# Mutating a minibinder against an archaeal DUF47 family protein

The target, a DUF47 family protein from Archaea: MSGQEGETQARRRTLVVLQDEMRRVLDATRVLLDEYTALTKGDKQQVGSSLEKVKQAEEDVVMLRSALIRELSQVGTLLVNREDVLRAAFSVEDIFGHINGVAFKMSQMSRASAKNKKYKEAIMELLGLLVDGISKLNESVRALSINPDQAFQMAAQVQQIESSIDNNYRVAIAMTMKTASSVKELIIVKEVLESIENCADAMLDASDASTILALGS

The starting design, a 94-residue minibinder: SRLAFARAVIRAVAELARQYKSGEVTREELVRLMIDYRADTAGTDAEAPMIDVLFLTFLHYLLSKERYREVRDLWNVERDRYDRDGGGGRDRDR

This is the structural model for those sequences.
């Protein structure tokens, strides 16, 4: 009786924290677009500001994880799927590490490389897909507390967008091999492209963890 | 129930993955069996997406990354073809 009520409230509170983490991931992902635009303009101050925003967002998530652990410790054994909740939260947090990786690697690009038409088109397309995918993941996580069917529908879209990113990444790598005029340029652009693909992989891992959590609803 | 439906789907994809890993079925045969299962099992607009996400979620866990991507790529093509053609179980006016 009270155990059931306590479990329901604990689940609701932990889902709110998870949903807040996902919103922050989405916001940080959008900062990557701002950073790339700043790179094309040679705006070093805005690039630095974007790097700091992404770093701060990851540090803020550590505090949200502490709140989540506190909620889980207060209910003790009342929340039967707390391992699935923690796995989902860790997977979402892992995306921040990859977003920071993308931000750092983009900052290594010269303005000339960032303005190169082929690189810009490829990177902006991949970043746009990443934002779209993270947005669908956010919708999936929000639906966990309301409509599991919508959560599954959004997760299916995350899977499709990740597949599109994988395919676009391979095309972009092939293009970079033909376009790069030096080994240094090739390495830097390749690392940027690879970091975006790695972030998309982390997004997919978080979607899997969220889907497993939805099955326990 | 939703849980019973999900367990049946998970059991099906786990068995298909086992047959694929053992070499009993090729990638092409695996994807055909997945399409057939989806066609036979999804009765509502909500059930097909649930099967789709569970198939790929559990293939991602059960297969190496490279094998998962090879199956996923073919699955996406064949599923889209099936849905465009009106589906075998729904194809009476196409």
């Amino acid at each position: 009786m009270s155990g059931q009520e306590g479990e329901t409230q604990a689940r609701r509170r932990t889902l709110v924290v998870l949903q807040d983490e996902m919103r922050r991931v989405l916001d940080a992902t959008r900062v990557l677009l701002d950073e790339y635009t700043a790179l094309t303009k040679g705006d070093k101050q805005q690039v630095g500001s974007s790097l700091e925003k992404v770093k701060q967002a990851e540090e803020d998530v550590v505090m949200l994880r502490s709140a989540l652990i506190r909620e889980l410790s207060q209910v003790g054994t009342l929340l039967v799927n707390r391992e699935d909740v923690l796995r989902a939260a860790f997977s979402v947090e892992d995306i921040f590490g990859h977003i920071n990786g993308v931000a750092f690697k983009m900052s290594q690009m010269s303005r000339a490389s960032a303005k190169n038409k082929k690189y810009k088109e490829a990177i902006m397309e991949l970043l746009g897909l990443l934002v779209d995918g993270i947005s669908k993941l956010n919708e999936s996580v929000r639906a966990l507390s309301i409509n599991p069917d919508q959560a599954f529908q959004m997760a299916a879209q995350v899977q499709q967008i990740e597949s599109s990113i994988d395919n676009n990444y391979r095309v972009a790598i092939a293009m970079t091999m033909k376009t790069a005029s030096s080994v240094k340029e090739l390495i830097i652009v390749k690392e940027v492209l690879e970091s975006i693909e790695n972030c998309a992989d982390a997004m997919l891992d978080a979607s899997d963890a969220s889907t497993i959590l939805a099955l326990g609803s | 129930s939703r849980l019973a439906f999900a367990r049946a789907v998970i059991r099906a994809v786990a068995e298909l993955a086992r047959q694929y890993k053992s070499g009993e079925v090729t990638r092409e045969e695996l994807v055909r069996l997945m399409i057939d299962y989806r066609a036979d099992t999804a009765g509502t607009d909500a059930e097909a997406p649930m099967i789709d996400v569970l198939f790929l979620t559990f293939l991602h866990y059960l297969l190496s990354k490279e094998r998962y991507r090879e199956v996923r790529d073919l699955w996406n093509v064949e599923r889209d073809r099936y849905d465009r053609d009106g589906g075998g179980g729904r194809d009476r006016d196409r």

The site was helical, with a hydrophobic patch around target F152, A155 and A156 and an acidic stretch including E162, D166, D201 and D208. The binder engaged it mainly through helices 3 and 4. Below, residues numbered above 94 are the target's and the rest are the binder's.

All structures and binding effects were computed, not measured. Each trial compared one mutation with the incumbent, the best design up to that point.

## Trial 1: R to S at position 69

This helix 4 mutation was computed to be unfavorable. R69 had formed salt bridges with target D166, E197 and D201, and the serine variant could not be placed reliably. A short, neutral side chain presumably could not serve that acidic cluster.

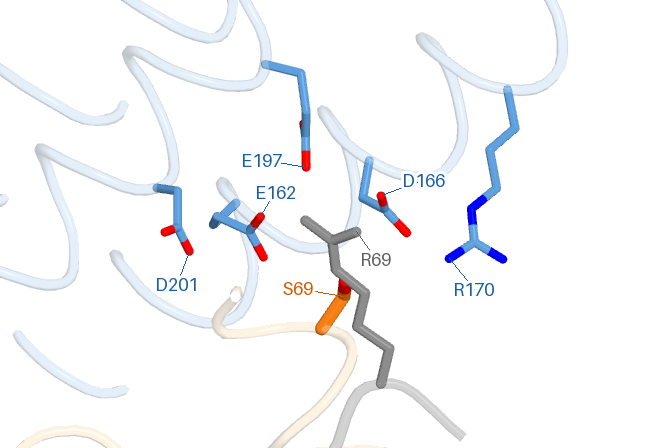
R to S at position 69 near target D166, E197 and D201, with the old side chain gray, the new one orange and target residues blue. These views use one predicted model apiece and draw its polar contacts as dashes; the text counts only contacts that most of the models share.

## Trial 2: T to P at position 57

The predicted effect of proline here in helix 3 was strongly negative. T57 had hydrogen-bonded to target Q159 and rested against D208; the variant's binding mode was uncertain. Proline lacks a backbone NH and probably distorted the helix.

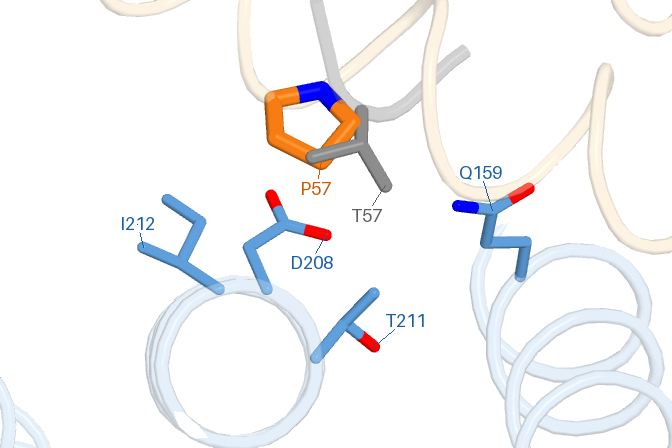
T to P at position 57, with target Q159, D208, T211 and I212.

## Trial 3: H to A at position 60

Predicted affinity was far lower with alanine. H60, on helix 3, had lain against target L204 and hydrogen-bonded to D208. No dependable arrangement emerged for the variant, suggesting that this position needed reach and a hydrogen-bond donor.

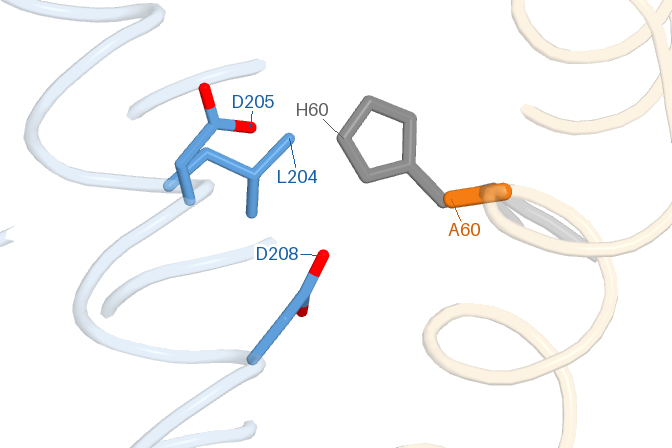
H to A at position 60, with target L204, D205 and D208.

## Trial 4: G to K at position 43

Lysine in this loop left predicted affinity essentially unchanged, and the incumbent stayed. Neither residue made a persistent contact with the target, so the added charge apparently had no partner.

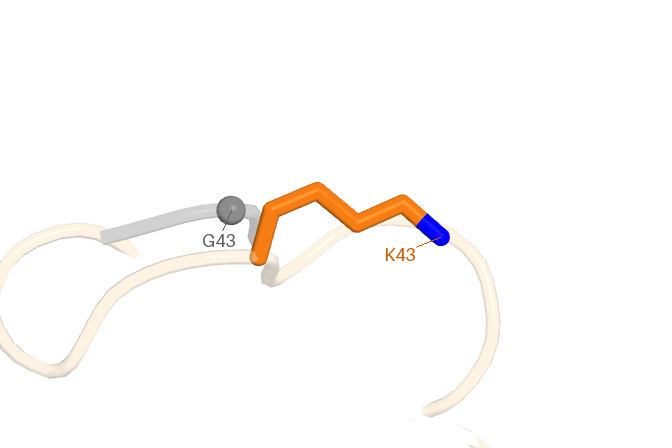
G to K at position 43, with no target residue close enough to show.

## Trial 5: A to P at position 46

The calculation favored this mutation, and it was carried forward. A46 had touched target D149, whereas P46 had no consistent partner, so the contacts did not explain the gain. Proline is often accommodated early in a helix and may have stiffened the start of helix 3.

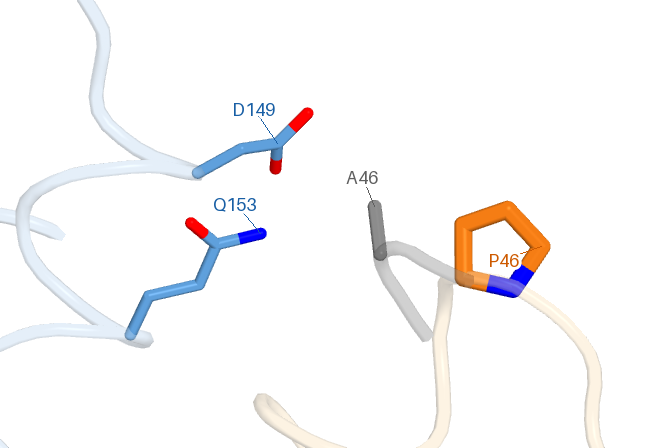
A to P at position 46, with target D149 and Q153.

## Trial 6: T to I at position 57

Isoleucine brought a predicted loss and was not kept. It retained contact with target D208 and reached T211, but gave up the hydrogen bond to Q159. Elsewhere, R2 met F152 and V53 settled against Q159, while L54 left L215. In this background, the new packing apparently did not repay what was lost.

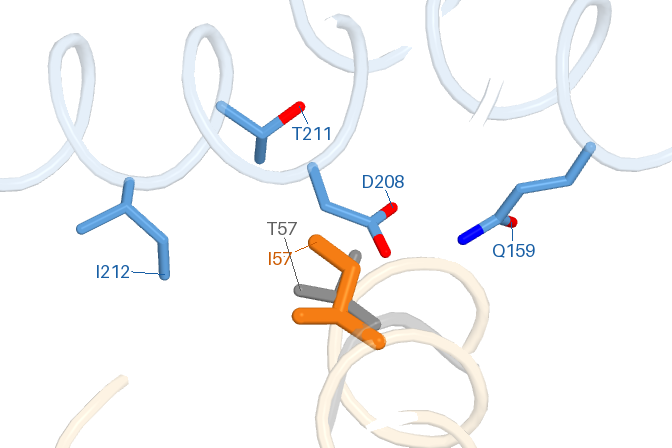
T to I at position 57, with target Q159, D208, T211 and I212.

## Trial 7: K to W at position 65

Tryptophan on helix 4 was disfavored by the calculation. K65 had formed salt bridges with target E197 and D201, but the indole only grazed those residues and E162. R69 also lost its bridge to E197. New hydrogen bonds, from T57 to D208 and N76 to S163, seemingly could not offset the missing charge pairing.

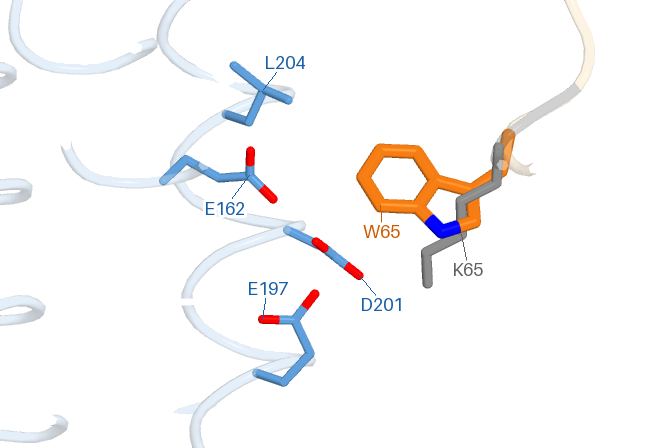
K to W at position 65, with target E162, E197, D201 and L204.

## Trial 8: H to R at position 60

Predicted affinity was higher with arginine, and this design became the incumbent. R60 kept the contact with target L204 and replaced the hydrogen bond to D208 with salt bridges to D205 and D208. Its length and positive charge likely suited those aspartates better.

The surroundings shifted too: A6 met L215, P46 met D149 and V53 met Q159, while L54 left L215 and R69 lost its packing against D166 and its bridge to E197.

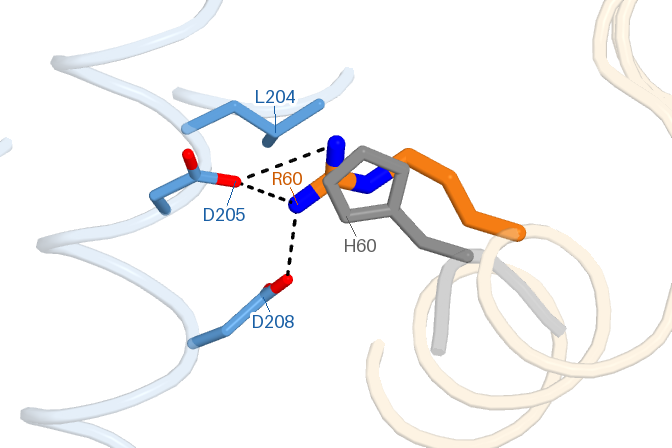
H to R at position 60, with target L204, D205 and D208.

## Trial 9: T to I at position 57

Made with R60 in place, this mutation was computed to be favorable and was kept. I57 again lay against target D208 and T211, this time giving up hydrogen bonds to Q159 and D208.

Only position 60 distinguished this background from that of trial 6. Perhaps, with arginine satisfying D208, the threonine hydroxyl had become dispensable and nonpolar packing was worth more.

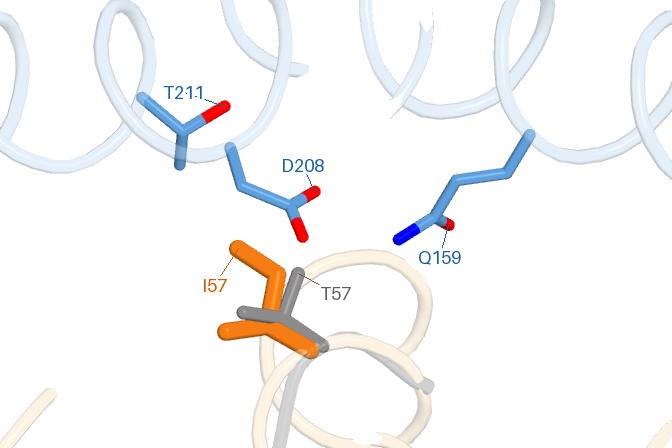
T to I at position 57, with target Q159, D208 and T211.

## Trial 10: E to Q at position 29

The predicted effect of this helix 2 mutation was neutral, so it was not adopted. Neither side chain engaged the target consistently. A hydrogen bond appeared between D73 and target N167, without evident benefit.

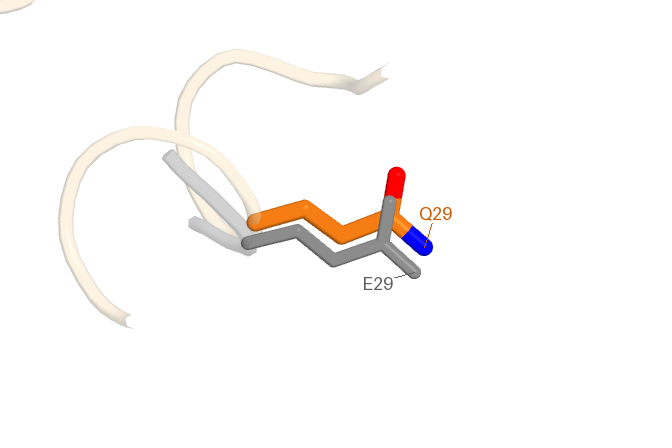
E to Q at position 29, with no target residue near enough to draw.

## Trial 11: M to F at position 50

Phenylalanine in helix 3 caused a large predicted loss. Like M50, it contacted target F152, and it also reached L215. However, R2 lost both its contact with L215 and its hydrogen bond to the S217 backbone. The rigid ring may have crowded a space that flexible methionine fitted.

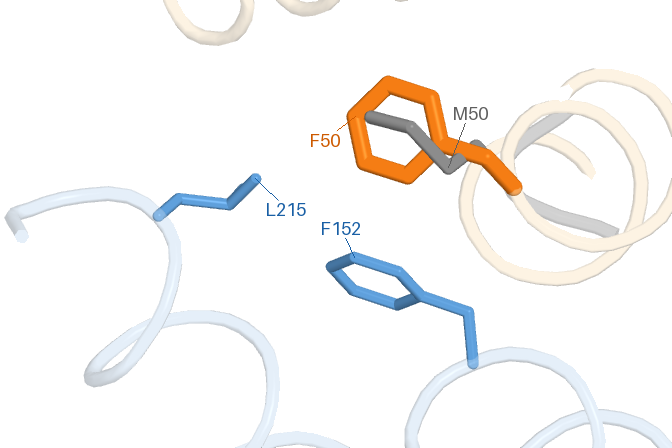
M to F at position 50, with target F152 and L215.

## Trial 12: V to N at position 53

The calculation strongly disfavored asparagine. V53, on helix 3, had nestled among target A155, A156, Q159 and T211, with a backbone hydrogen bond to Q159. The variant could not be docked with confidence, plausibly because burying an amide in this largely nonpolar spot was costly.

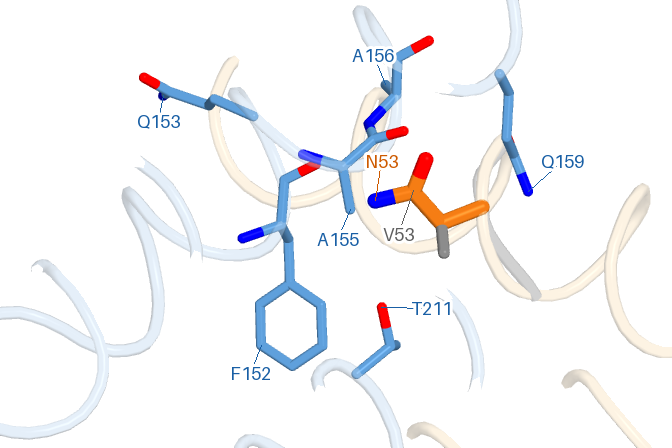
V to N at position 53, with the variant laid onto the earlier design's pose beside target A155, A156, Q159 and T211.

## Trial 13: M to Y at position 50

With tyrosine, predicted affinity was lower. Y50 preserved the contact with target F152 and both touched and hydrogen-bonded to D149. Meanwhile R2 lost its salt bridge to D149, P46 left D149, and P49 left Q153. Like phenylalanine, this ring seemed to gain contacts at its neighbors' expense.

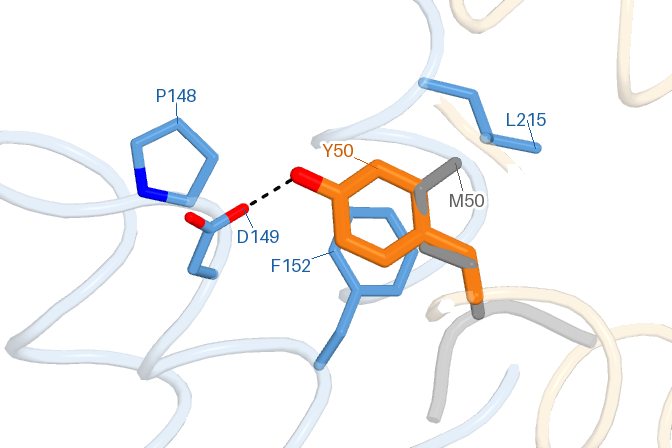
M to Y at position 50, with target P148, D149, F152 and L215.

## Trial 14: R to L at position 72

Leucine here in helix 4 was computed to be highly unfavorable. R72 had formed salt bridges with target E162 and D166 and hydrogen-bonded to S163. Leucine can do neither, which probably explains why the variant had no well-defined placement.

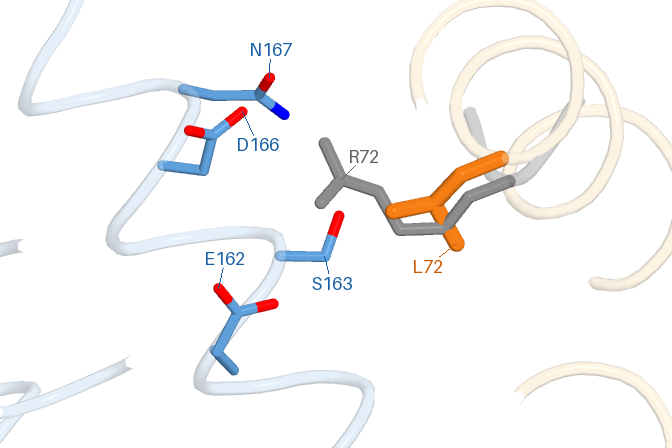
R to L at position 72, with target E162, S163, D166 and N167.

## Trial 15: R to E at position 69

Reversing this charge had a negative predicted effect. In the incumbent, R69 lay against target R170, itself positive, while E69 sat near the negative D166. Each faced some repulsion, but together with the serine result, this suggested that the mostly acidic neighborhood preferred a cation.

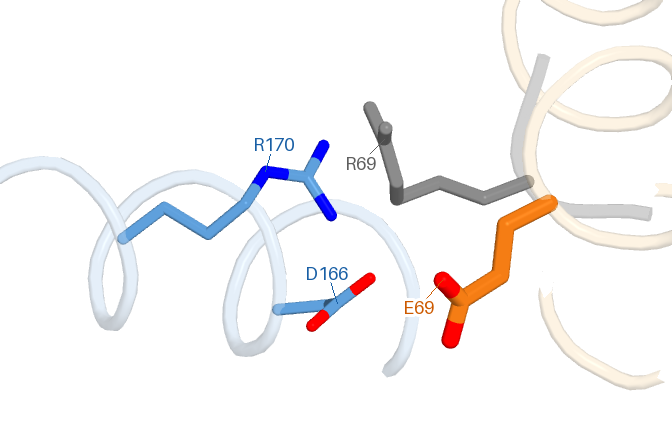
R to E at position 69, with target D166 and R170.

## Trial 16: D to S at position 73

Serine at this helix 4 position gave a predicted loss. D73 had only brushed target N167, and S73 made no lasting contact. R72 also stopped packing against D166, so the aspartate may have helped position its neighbor.

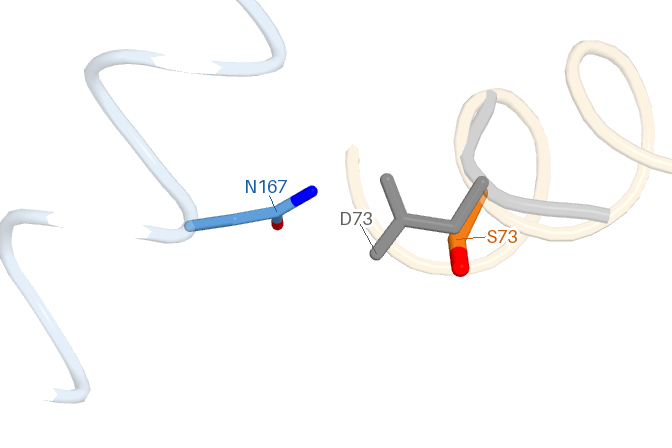
D to S at position 73, with target N167.

## Trial 17: D to H at position 73

Histidine was disfavored by the calculation. It found no stable partner, R72 again lost its packing against target D166, and R2 left L215. With both a smaller and a larger replacement disfavored, the negative charge probably mattered.

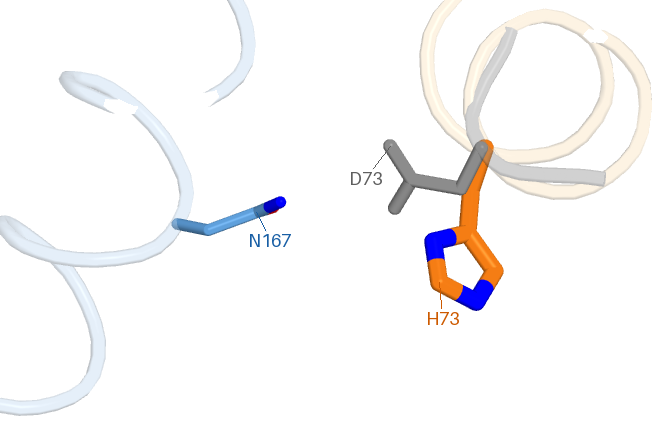
D to H at position 73, with target N167.

## Trial 18: P to I at position 49

This helix 3 mutation produced a predicted gain and was retained. I49 contacted target F152 and Q153, as proline had. Elsewhere, V53 met F152, F58 met I212 and N76 hydrogen-bonded to Q160, while R2 let go of F152, L215 and the S217 backbone. Restoring a backbone NH and adding nonpolar bulk may have seated the helix better.

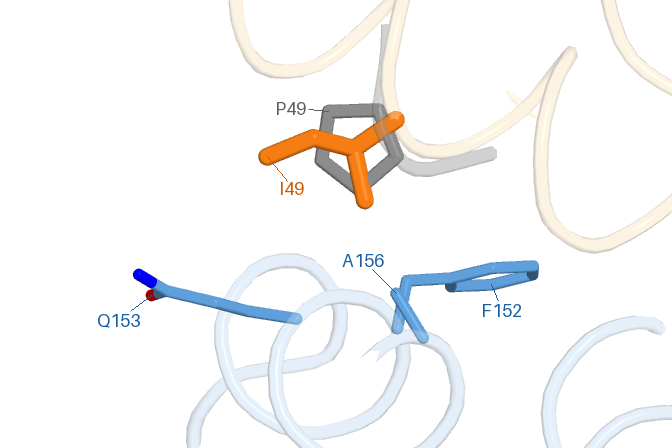
P to I at position 49, with target F152, Q153 and A156.

## The final design

The best design overall: SRLAFARAVIRAVAELARQYKSGEVTREELVRLMIDYRADTAGTDPEAIMIDVLFLIFLRYLLSKERYREVRDLWNVERDRYDRDGGGGRDRDR

It carried A to P at position 46, P to I at position 49, T to I at position 57 and H to R at position 60, all in helix 3. Its predicted affinity was far higher than that of the start, and its interface was modelled with confidence. In that model, R69 formed a salt bridge with target D166, and D73 with R170.

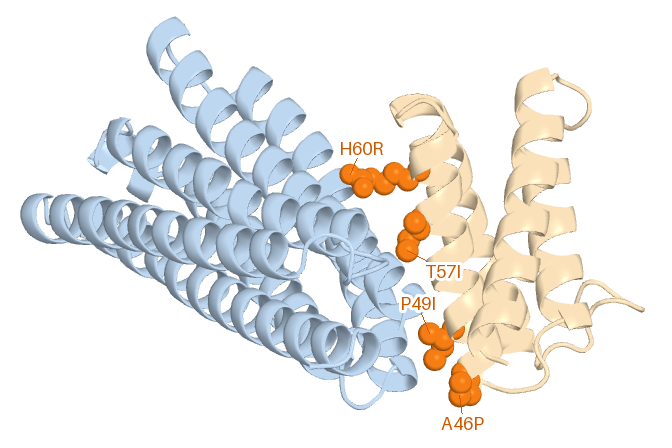
The final complex, with the target pale blue, the binder pale orange and side chains that differ from the start as orange spheres.

## What this target wants from a binder

Around target F152, A155 and A156, the predictions favored aliphatic side chains on helix 3: isoleucine at 49, flexible methionine at 50 and valine at 53. Isoleucine at 57, against D208 and T211, was preferred only once R60 was present. Proline was favored at 46, early in the helix.

Along the acidic stretch, they favored long, positive side chains: R60 for D205 and D208, K65 for D201, R69 for D166, and R72 for E162 and D166. Aspartate was preferred at 73, near R170.

The predictions argued against proline at 57, aromatic rings at 50, a polar amide at 53, truncation at 60, and removing the charges at 65, 69, 72 or 73. The mutations at 29 and 43, away from the interface, made no appreciable predicted difference.